Mutating an antibody Fv against profilin

The starting design was an antibody Fv modelled against an animal profilin, a small actin-binding protein. Every structure and binding effect described here was computed, and none was measured. Residues are numbered sequentially along each chain, not by an antibody scheme.

Profilin: MSWQDYVDKQLLGTKCVTKACIAGLDGAVWAKSDGFEVSKEEVAKLVAGFDNQDILTGSGVTLAGQRYIYLSGTDRVIRAKLGKVGVHCMKTTQAVVVSLYEDPIQPQQAASVVEKLGDYLVSCGY

Starting design: VH: EVTLKESGPALVKPTQTLTLTCTFSGFSLSSDEIGVGWIRQPPGKALEWLANIFWNDVKHYNPSLKNRLTISKDTSKNQVVLTMTNMDPVDTATYYCARRTPYAFDVWGQGTMVTVSS VL: DIQMTQSPSSLSASVGDRVTITCLASEDIILFVAWYQQKPGKAPKLLIYAADDRESGVPSRFSGSGSGTDYTLTISSLQPEDFATYYCQQILYISLTFGGGTKVEIK

Predicted starting complex, target first:
């Protein structure tokens, strides 16, 4: 089972997210949906934002070159949006799960899917 | 070829501690995302998961049994050991070890029957 | 804990029949479902993982489907060697749980 399988089945296959990637905490992208070109620098800034939200509250969350407005965050979850597109990201022990969703997908649908996968990865030491 | 084999006593008295060893070949617990789990099945009943141990020494226990179970590995010997304390006649079952992948138990041992009676 | 409610608990069928076995999870398990076949006196054998991926060497008459809480194992044309007990399993949550089993018997 590859990291791409998690993106394809457990994220995209649920129809609760429209784009996704999984990356290491150092910013290296391990797997992604087609056309979702998140850079190492974008991931690194996102990861830093879990510990220090000021990094993101002013500048926003930039993913695949698109800036999203920071909405809220904890040490494990960051939410952002731009128009009809929402962002839900979850940090695990070794990775970050990054997702986009848009109408008709509701924010709690994306959150449930992303956080269930994230909790599963944490349980396996990721 | 991947194989696993359970070994341990066939008969245990109530209150005693059961120790089971899973010896495997064809894979190593040094591989990412690979683990070994233990599953039991009382005669005529459904499967019940007991514990997992992963390559990075992450351990999971069935919460209803967690105070009675200890799982460990010896990577150099290709062995996983399960210890279950305070055995009771209701613990009579066939005990299996199996290789744990991220999505399933993909290869199972033949199982070993453990009877708990005085 | 996540409950896996498997139905039916038993069924009788003839060779050539289409057989459908269902598992209902008490929560959305996002495709973290495996299906196993077990013959009397033998260890379980993996058939399907990740809800719909067939394990290597498993005949194409076995298929898995479903999403969310509802999952199904289908045998498209039952063969004599398919009379066995089948189990579903969720592996999303740490407390792994199996369904109660479905015994498929000769009619």
């Amino acid at each position: 089972m590859s990291w791409q399988d998690y993106v394809d089945k457990q994220l995209l296959g649920t129809k609760c997210v429209t784009k996704a990637c999984i990356a290491g905490l150092d910013g290296a992208v391990w797997a992604k949906s087609d056309g979702f070109e998140v850079s190492k620098e974008e991931v690194a800034k996102l990861v830093a934002g879990f510990d220090n939200q000021d990094i993101l509250t002013g500048s926003g969350v930039t993913l695949a070159g698109q800036r999203y407005i920071y909405l809220s965050g904890t040490d494990r979850v960051i939410r952002a949006k731009l128009g009809k597109v929402g962002v839900h990201c979850m940090k695990t022990t070794q990775a970050v799960v990054v997702s986009l969703y848009e109408d008709p997908i509701q924010p709690q649908q994306a959150a449930s899917v992303v956080e269930k996968l994230g909790d599963y990865l944490v349980s396996c030491g990721y | 070829e991947v194989t696993l084999k359970e070994s341990g006593p066939a008969l245990v008295k109530p209150t005693q501690t059961l120790t089971l060893t899973c010896t495997f070949s064809g894979f190593s617990l040094s591989s990412d995302e690979i683990g070994v789990g233990w599953i039991r099945q009382p005669p005529g009943k459904a499967l019940e998961w007991l514990a997992n141990i992963f390559w990075n020494d992450v351990k999971h226990y069935n919460p209803s049994l967690k105070n009675r179970l200890t799982i460990s590995k010896d990577t150099s010997k290709n062995q996983v050991v399960l210890t279950m304390t305070n055995m009771d006649p209701v613990d009579t079952a066939t005990y299996y070890c199996a290789r744990r992948t991220p999505y399933a138990f993909d290869v199972w041992g033949q199982g070993t029957m453990v009877t708990v009676s005085s | 804990d996540i409950q896996m409610t498997q139905s039916p608990s038993s069924l009788s069928a003839s060779v050539g029949d289409r057989v459908t076995i269902t598992c209902l999870a008490s929560e959305d398990i996002i495709l973290f479902v495996a299906w196993y076949q077990q013959k009397p006196g033998k260890a379980p054998k993996l058939l399907i993982y990740a809800a719909d991926d067939r394990e290597s060497g498993v005949p194409s008459r076995f298929s898995g489907s479903g999403s969310g809480t509802d999952y199904t194992l289908t045998i498209s044309s039952l063969q004599p060697e398919d009379f066995a007990t089948y189990y579903c399993q969720q592996i999303l949550y740490i407390s792994l749980t199996f369904g109660g089993g479905t015994k498929v018997e000769i009619k």

The Fv lay across profilin's two terminal helices. Light Ile30 and Phe32 bridged them, both touching target Gln10 and Leu117, while light Asp52 and Asp53 formed salt bridges with target Lys9. Heavy Arg100 and the backbone of heavy Pro102 hydrogen-bonded to target Tyr120, and heavy Tyr103 to target Gln10. The first two heavy-chain loops met profilin's tail, from Ser123 to Tyr126.

1. Four light-chain mutations, aspartate 28 to glycine, aspartate 53 to isoleucine, tyrosine 93 to methionine and isoleucine 94 to arginine, made predicted binding far weaker than in the starting design. Light Gly28 kept the backbone hydrogen bond to target Lys116, which gained a salt bridge with light Glu27. However, light Ile53 offered target Lys9 only nonpolar contact in place of a salt bridge, and light Arg94 scarcely reached target Ser123. Either loss may have contributed.

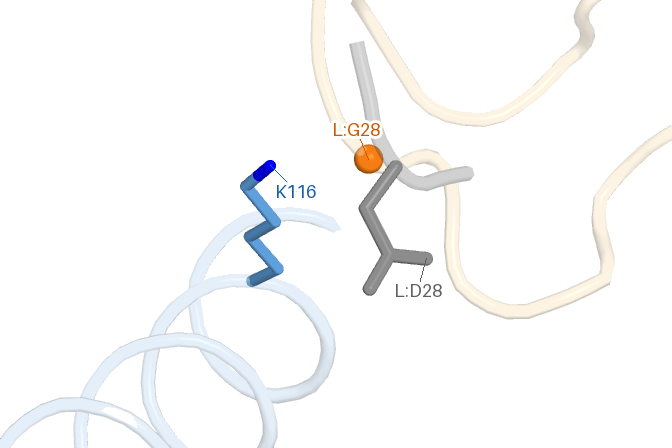
Light aspartate 28 to glycine is shown near target Lys116, with the old side chain gray, the new one orange and target residues blue. Dashes in these pictures mark polar contacts in a single prediction; the description keeps to bonds found in a majority of the models.

2. Predicted binding was also far weaker with heavy phenylalanine 54 to serine, valine 58 to tyrosine and proline 102 to phenylalanine, plus light leucine 92 to valine. Heavy Pro102 and light Leu92 had both engaged target Tyr120, so enlarging one and shortening the other may have spoiled that fit. The mutant could not be placed reliably, leaving its contacts unknown.

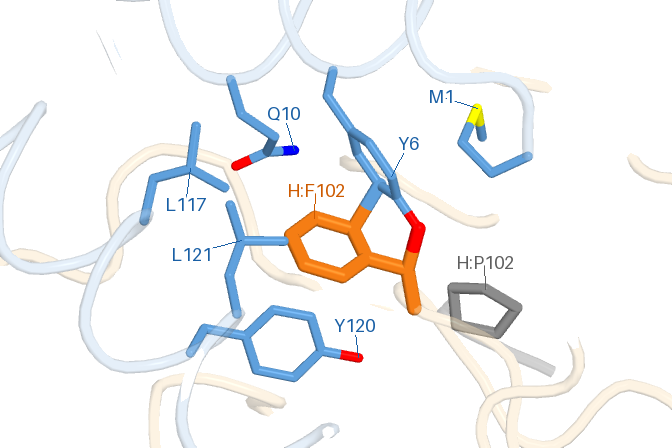
Heavy proline 102 to phenylalanine is shown with target Met1, Tyr6, Tyr120 and their neighbours.

3. Light isoleucine 30 to phenylalanine, together with light aspartate 52 to glutamate, gave much weaker predicted binding. Light Ile30 had nestled among target Gln10, Thr14, Lys116 and Leu117, where a ring may be too bulky. Glutamate kept the charge suited to target Lys9 but lengthened its reach. With the pose uncertain, neither mutation could be singled out.

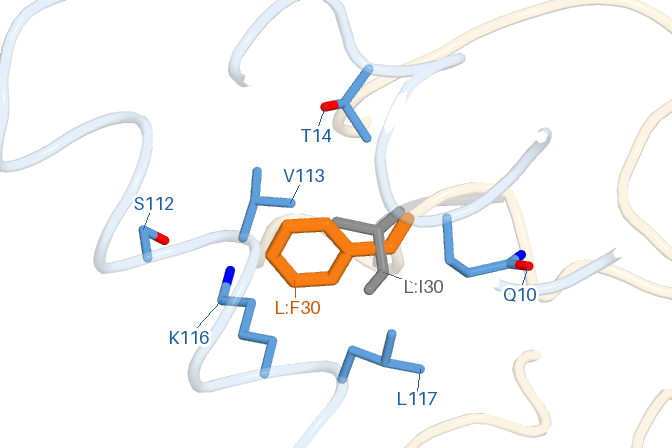
Light isoleucine 30 to phenylalanine is laid onto the earlier pose, among target Gln10, Thr14, Lys116 and Leu117.

4. On its own, light phenylalanine 32 to leucine left predicted binding far weaker. The ring had spanned target Tyr6, Gln10, Leu117 and Tyr120. In this setting the smaller leucine probably covered too little of that patch, although no dependable pose emerged to confirm it.

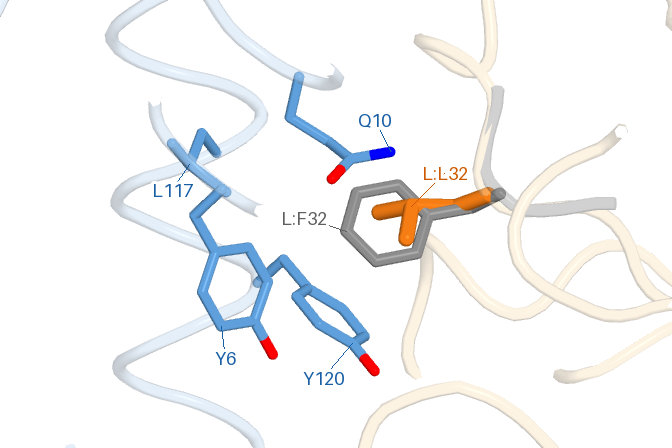
Light phenylalanine 32 to leucine is shown with target Tyr6, Gln10, Leu117 and Tyr120.

5. Changing light leucine 31 to isoleucine weakened predicted binding greatly. Leucine had rested against target Lys9. Isoleucine is the same size but branches closer to the backbone, which might have disturbed the loop between light Ile30 and Phe32. The mutant's placement was too doubtful to tell.

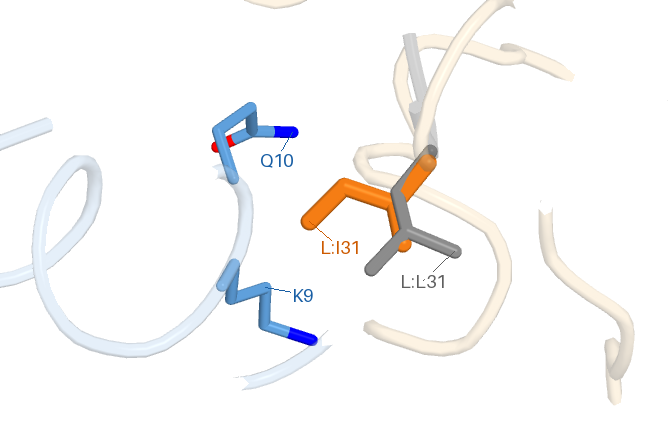
Light leucine 31 to isoleucine is laid onto the earlier pose, beside target Lys9 and Gln10.

6. With heavy proline 102 to valine, predicted binding was weaker. Valine kept both the contact with target Met1 and the backbone hydrogen bond to target Tyr120, and it added packing against target Tyr6 and Tyr120. The contacts therefore do not explain the loss. Proline restricts the backbone and may have held the loop in a useful shape.

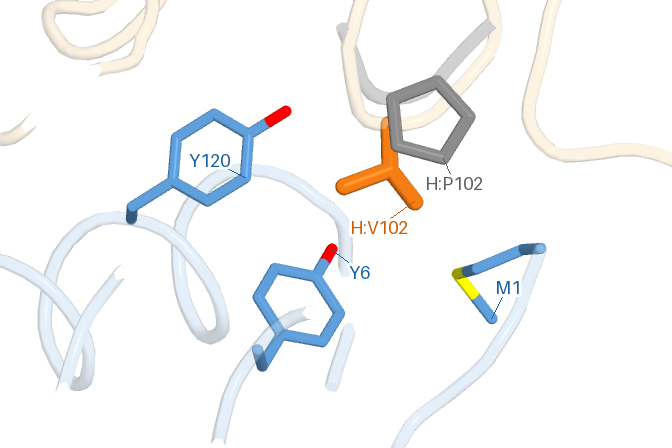
Heavy proline 102 to valine is shown with target Met1, Tyr6 and Tyr120.

7. A mutant combining heavy tyrosine 103 to phenylalanine with light isoleucine 30 to leucine and aspartate 52 to tryptophan had far weaker predicted binding. Its pose was unresolved, but chemistry suggests two costs. Phenylalanine lacks a hydroxyl to hydrogen-bond with target Gln10, and tryptophan has no charge to pair with target Lys9.

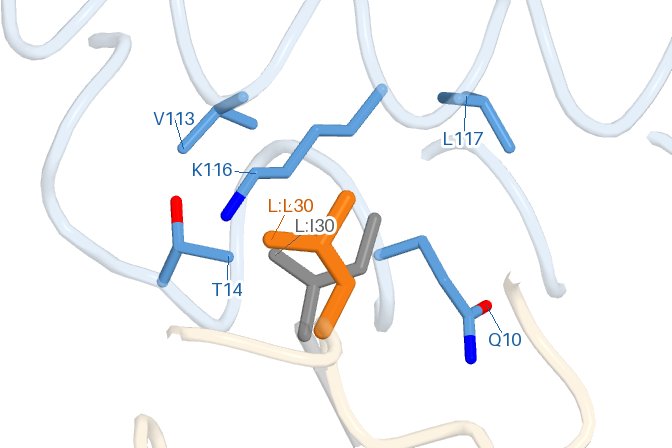
Light isoleucine 30 to leucine is shown with target Gln10, Thr14, Val113, Lys116 and Leu117.

8. Heavy aspartate 32 to isoleucine came with light aspartate 52 to glycine, aspartate 53 to isoleucine and isoleucine 94 to phenylalanine, and predicted binding was much weaker. Removing both acidic partners of target Lys9 is a plausible cause, and a ring beside target Ser123 may have added crowding. No trustworthy pose was available to check either idea. The starting design remained the best design so far.

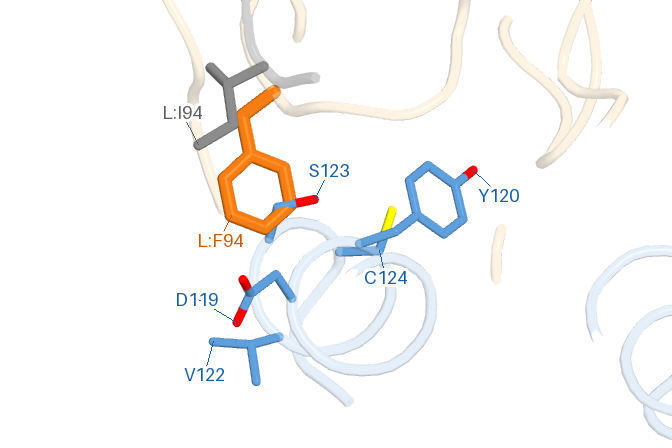
Light isoleucine 94 to phenylalanine is laid onto the earlier pose, near target Tyr120, Ser123 and Cys124.

9. Heavy aspartate 32 to serine made predicted binding stronger, and this mutant became the best design so far. Aspartate had only grazed target Tyr126, serine made no lasting contact, and heavy Glu33 lost its packing against that tyrosine. These contacts do not account for the gain, though shedding a negative charge near profilin's terminal carboxylate may have helped.

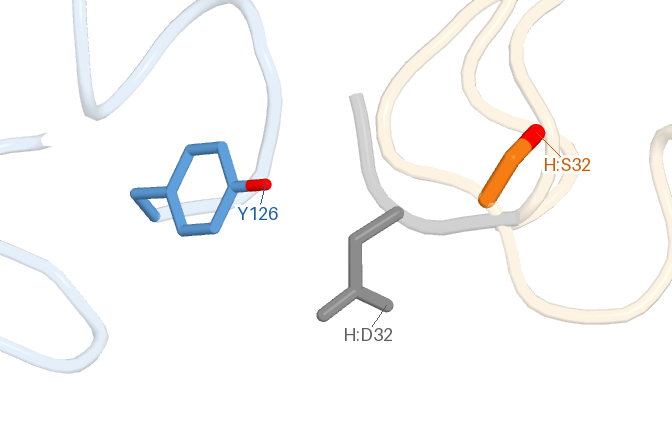
Heavy aspartate 32 to serine is shown near target Tyr126.

10. Adding heavy tyrosine 103 to glutamate and light tyrosine 93 to phenylalanine made predicted binding far weaker, so the pair was dropped. Heavy Tyr103 had touched target Met1, Tyr6 and Gln10. Glutamate stayed against Met1 and hydrogen-bonded to its backbone, but lost the other two and sat near target Asp5, where repulsion is likely. Heavy Arg100 also lost its bond to target Tyr120. Light residue 93 merely brushed target Lys116 in either form.

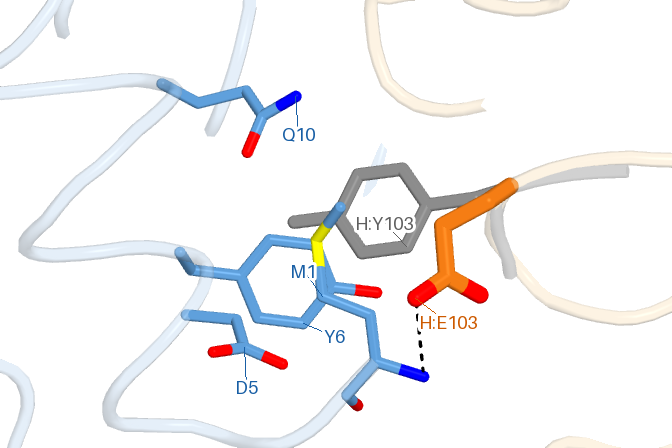
Heavy tyrosine 103 to glutamate is shown with target Met1, Asp5, Tyr6 and Gln10.

11. Predicted binding grew stronger with heavy histidine 60 to asparagine, light isoleucine 30 to leucine and light tyrosine 93 to phenylalanine, and all three were kept. Heavy Asn60 gave up a hydrogen bond to the backbone of target Ser123. Light Leu30 retained the backbone bond to target Gln10 while its packing narrowed to target Val113 and Lys116, and light Phe93 settled against that lysine. Heavy Phe54 closed on target Cys124, and heavy Asn56 moved its hydrogen bond from that residue to target Gly125. The gain may reflect this broader resettling, and no single mutation can be credited.

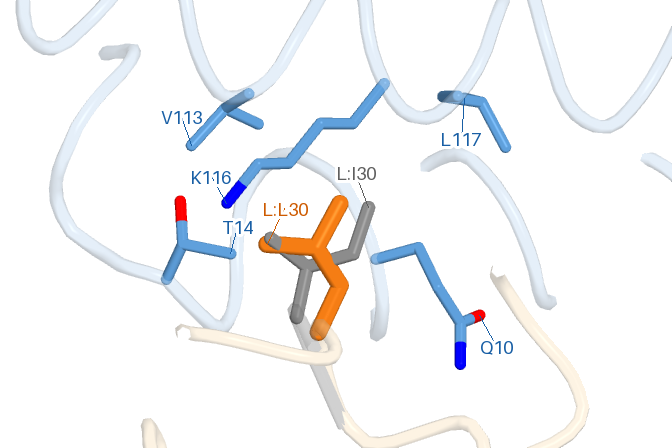
Light isoleucine 30 to leucine is shown among target Gln10, Thr14, Val113, Lys116 and Leu117.

12. Heavy tyrosine 103 to glutamate and light phenylalanine 32 to leucine together gave stronger predicted binding than the best design so far, and both were carried forward. Heavy Glu103 traded the bond to target Gln10 for hydrogen bonds to target Tyr6 and the Met1 backbone. Light Leu32 kept contact with target Gln10 and Tyr120 but released Tyr6 and Leu117. Both mutations had appeared in mutants that fared badly. Perhaps the smaller leucine let glutamate reach target Tyr6, although the mutations accepted in between could also explain the reversal.

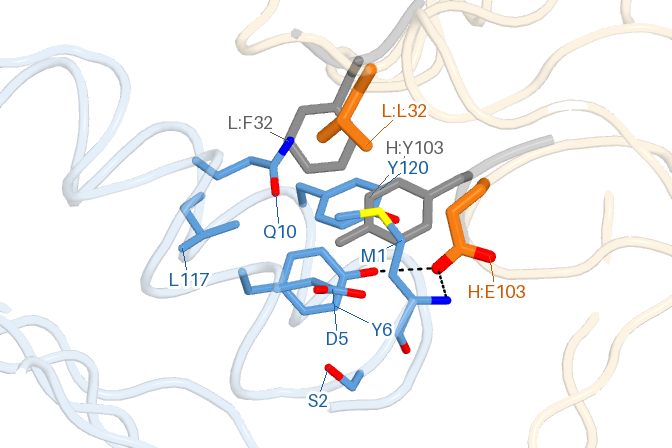
Heavy tyrosine 103 to glutamate and light phenylalanine 32 to leucine are shown with target Met1, Tyr6, Gln10 and Tyr120.

13. Heavy glutamate 33 to glycine and threonine 101 to leucine, with light arginine 54 to leucine and isoleucine 94 to serine, strengthened predicted binding, and all were retained. Heavy Glu33 had leaned on and hydrogen-bonded to target Tyr126. Glycine bonded to it through the backbone, and heavy Ser32 added a bond of its own, so removing the acidic side chain may have let the loop fit the tail better. Heavy Glu103 meanwhile lost its bond to target Tyr6. The other three mutated positions had little or no target contact before or after, but could have acted indirectly.

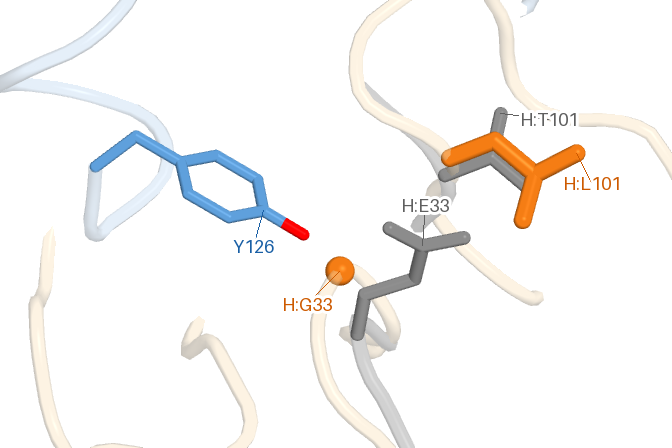
Heavy glutamate 33 to glycine and threonine 101 to leucine are shown with target Tyr126.

14. When heavy proline 102 to phenylalanine joined light leucine 32, alanine 50 and aspartate 52, each to glutamine, predicted binding became far weaker, and the mutant was discarded. Heavy Phe102 reached widely, touching target Met1, Tyr6, Tyr120, Leu121, Cys124 and Tyr126, and light Gln50 hydrogen-bonded to target Tyr6. Yet target Lys9 lost its salt bridge with light residue 52 and its bond to the backbone of light residue 50, while light Gln32 hardly engaged the helices. Those losses, or the missing proline, probably outweighed the added packing.

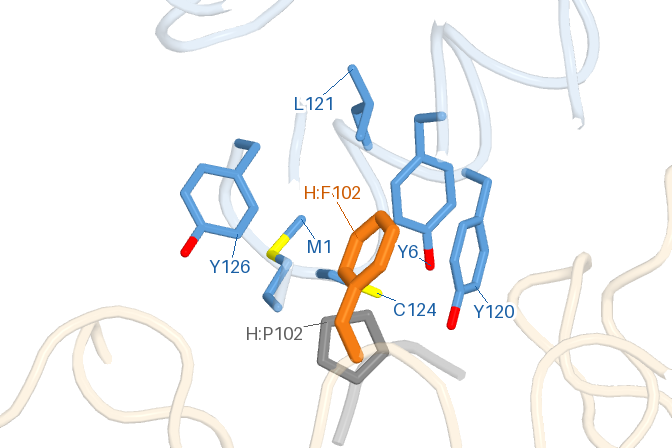
Heavy proline 102 to phenylalanine is shown with target Met1, Tyr6, Tyr120, Leu121, Cys124 and Tyr126.

Mutant 13 was the best overall, with a confidently modelled interface and far stronger predicted binding than the start. It carried heavy Ser32, Gly33, Asn60, Leu101 and Glu103, and light Leu30, Leu32, Leu54, Phe93 and Ser94.

Final design: VH: EVTLKESGPALVKPTQTLTLTCTFSGFSLSSSGIGVGWIRQPPGKALEWLANIFWNDVKNYNPSLKNRLTISKDTSKNQVVLTMTNMDPVDTATYYCARRLPEAFDVWGQGTMVTVSS VL: DIQMTQSPSSLSASVGDRVTITCLASEDILLLVAWYQQKPGKAPKLLIYAADDLESGVPSRFSGSGSGTDYTLTISSLQPEDFATYYCQQILFSSLTFGGGTKVEIK

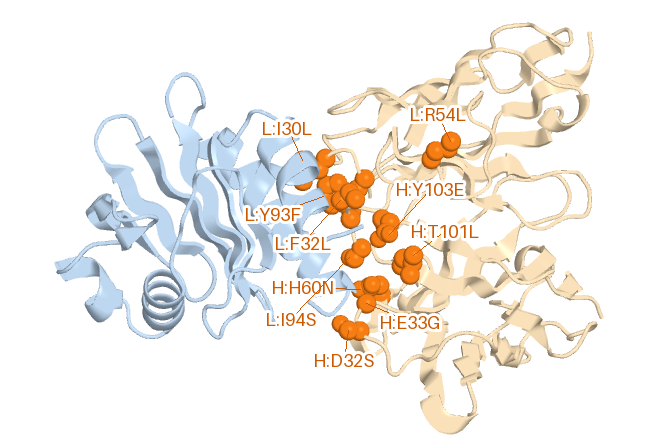
The final complex is shown with profilin pale blue, the Fv pale orange and side chains that differ from the start as orange spheres.

Against profilin, the predictions favor a binder that spans both terminal helices and holds the tail. At target Lys9 they favor aspartates at light 52 and 53 and leucine at light 31. Along target Val113, Lys116, Leu117 and Tyr120 they favor hydrophobic side chains at light 30, 32, 92 and 93, with light Glu27 pairing with the lysine. Near target Tyr126 they favor small, uncharged residues at heavy 32 and 33, while heavy Phe54, Trp55 and Asn56 cover the adjoining tail. Proline was preferred at heavy 102, even over replacements that touched more of the target.

The predictions argue against removing the acids around target Lys9, or putting isoleucine at light 31 or a ring at light 30, though only the change at light 31 was tested alone. Heavy Glu103 and light Leu32 were favored only as a pair in an already altered design, so neither should be assumed to help by itself.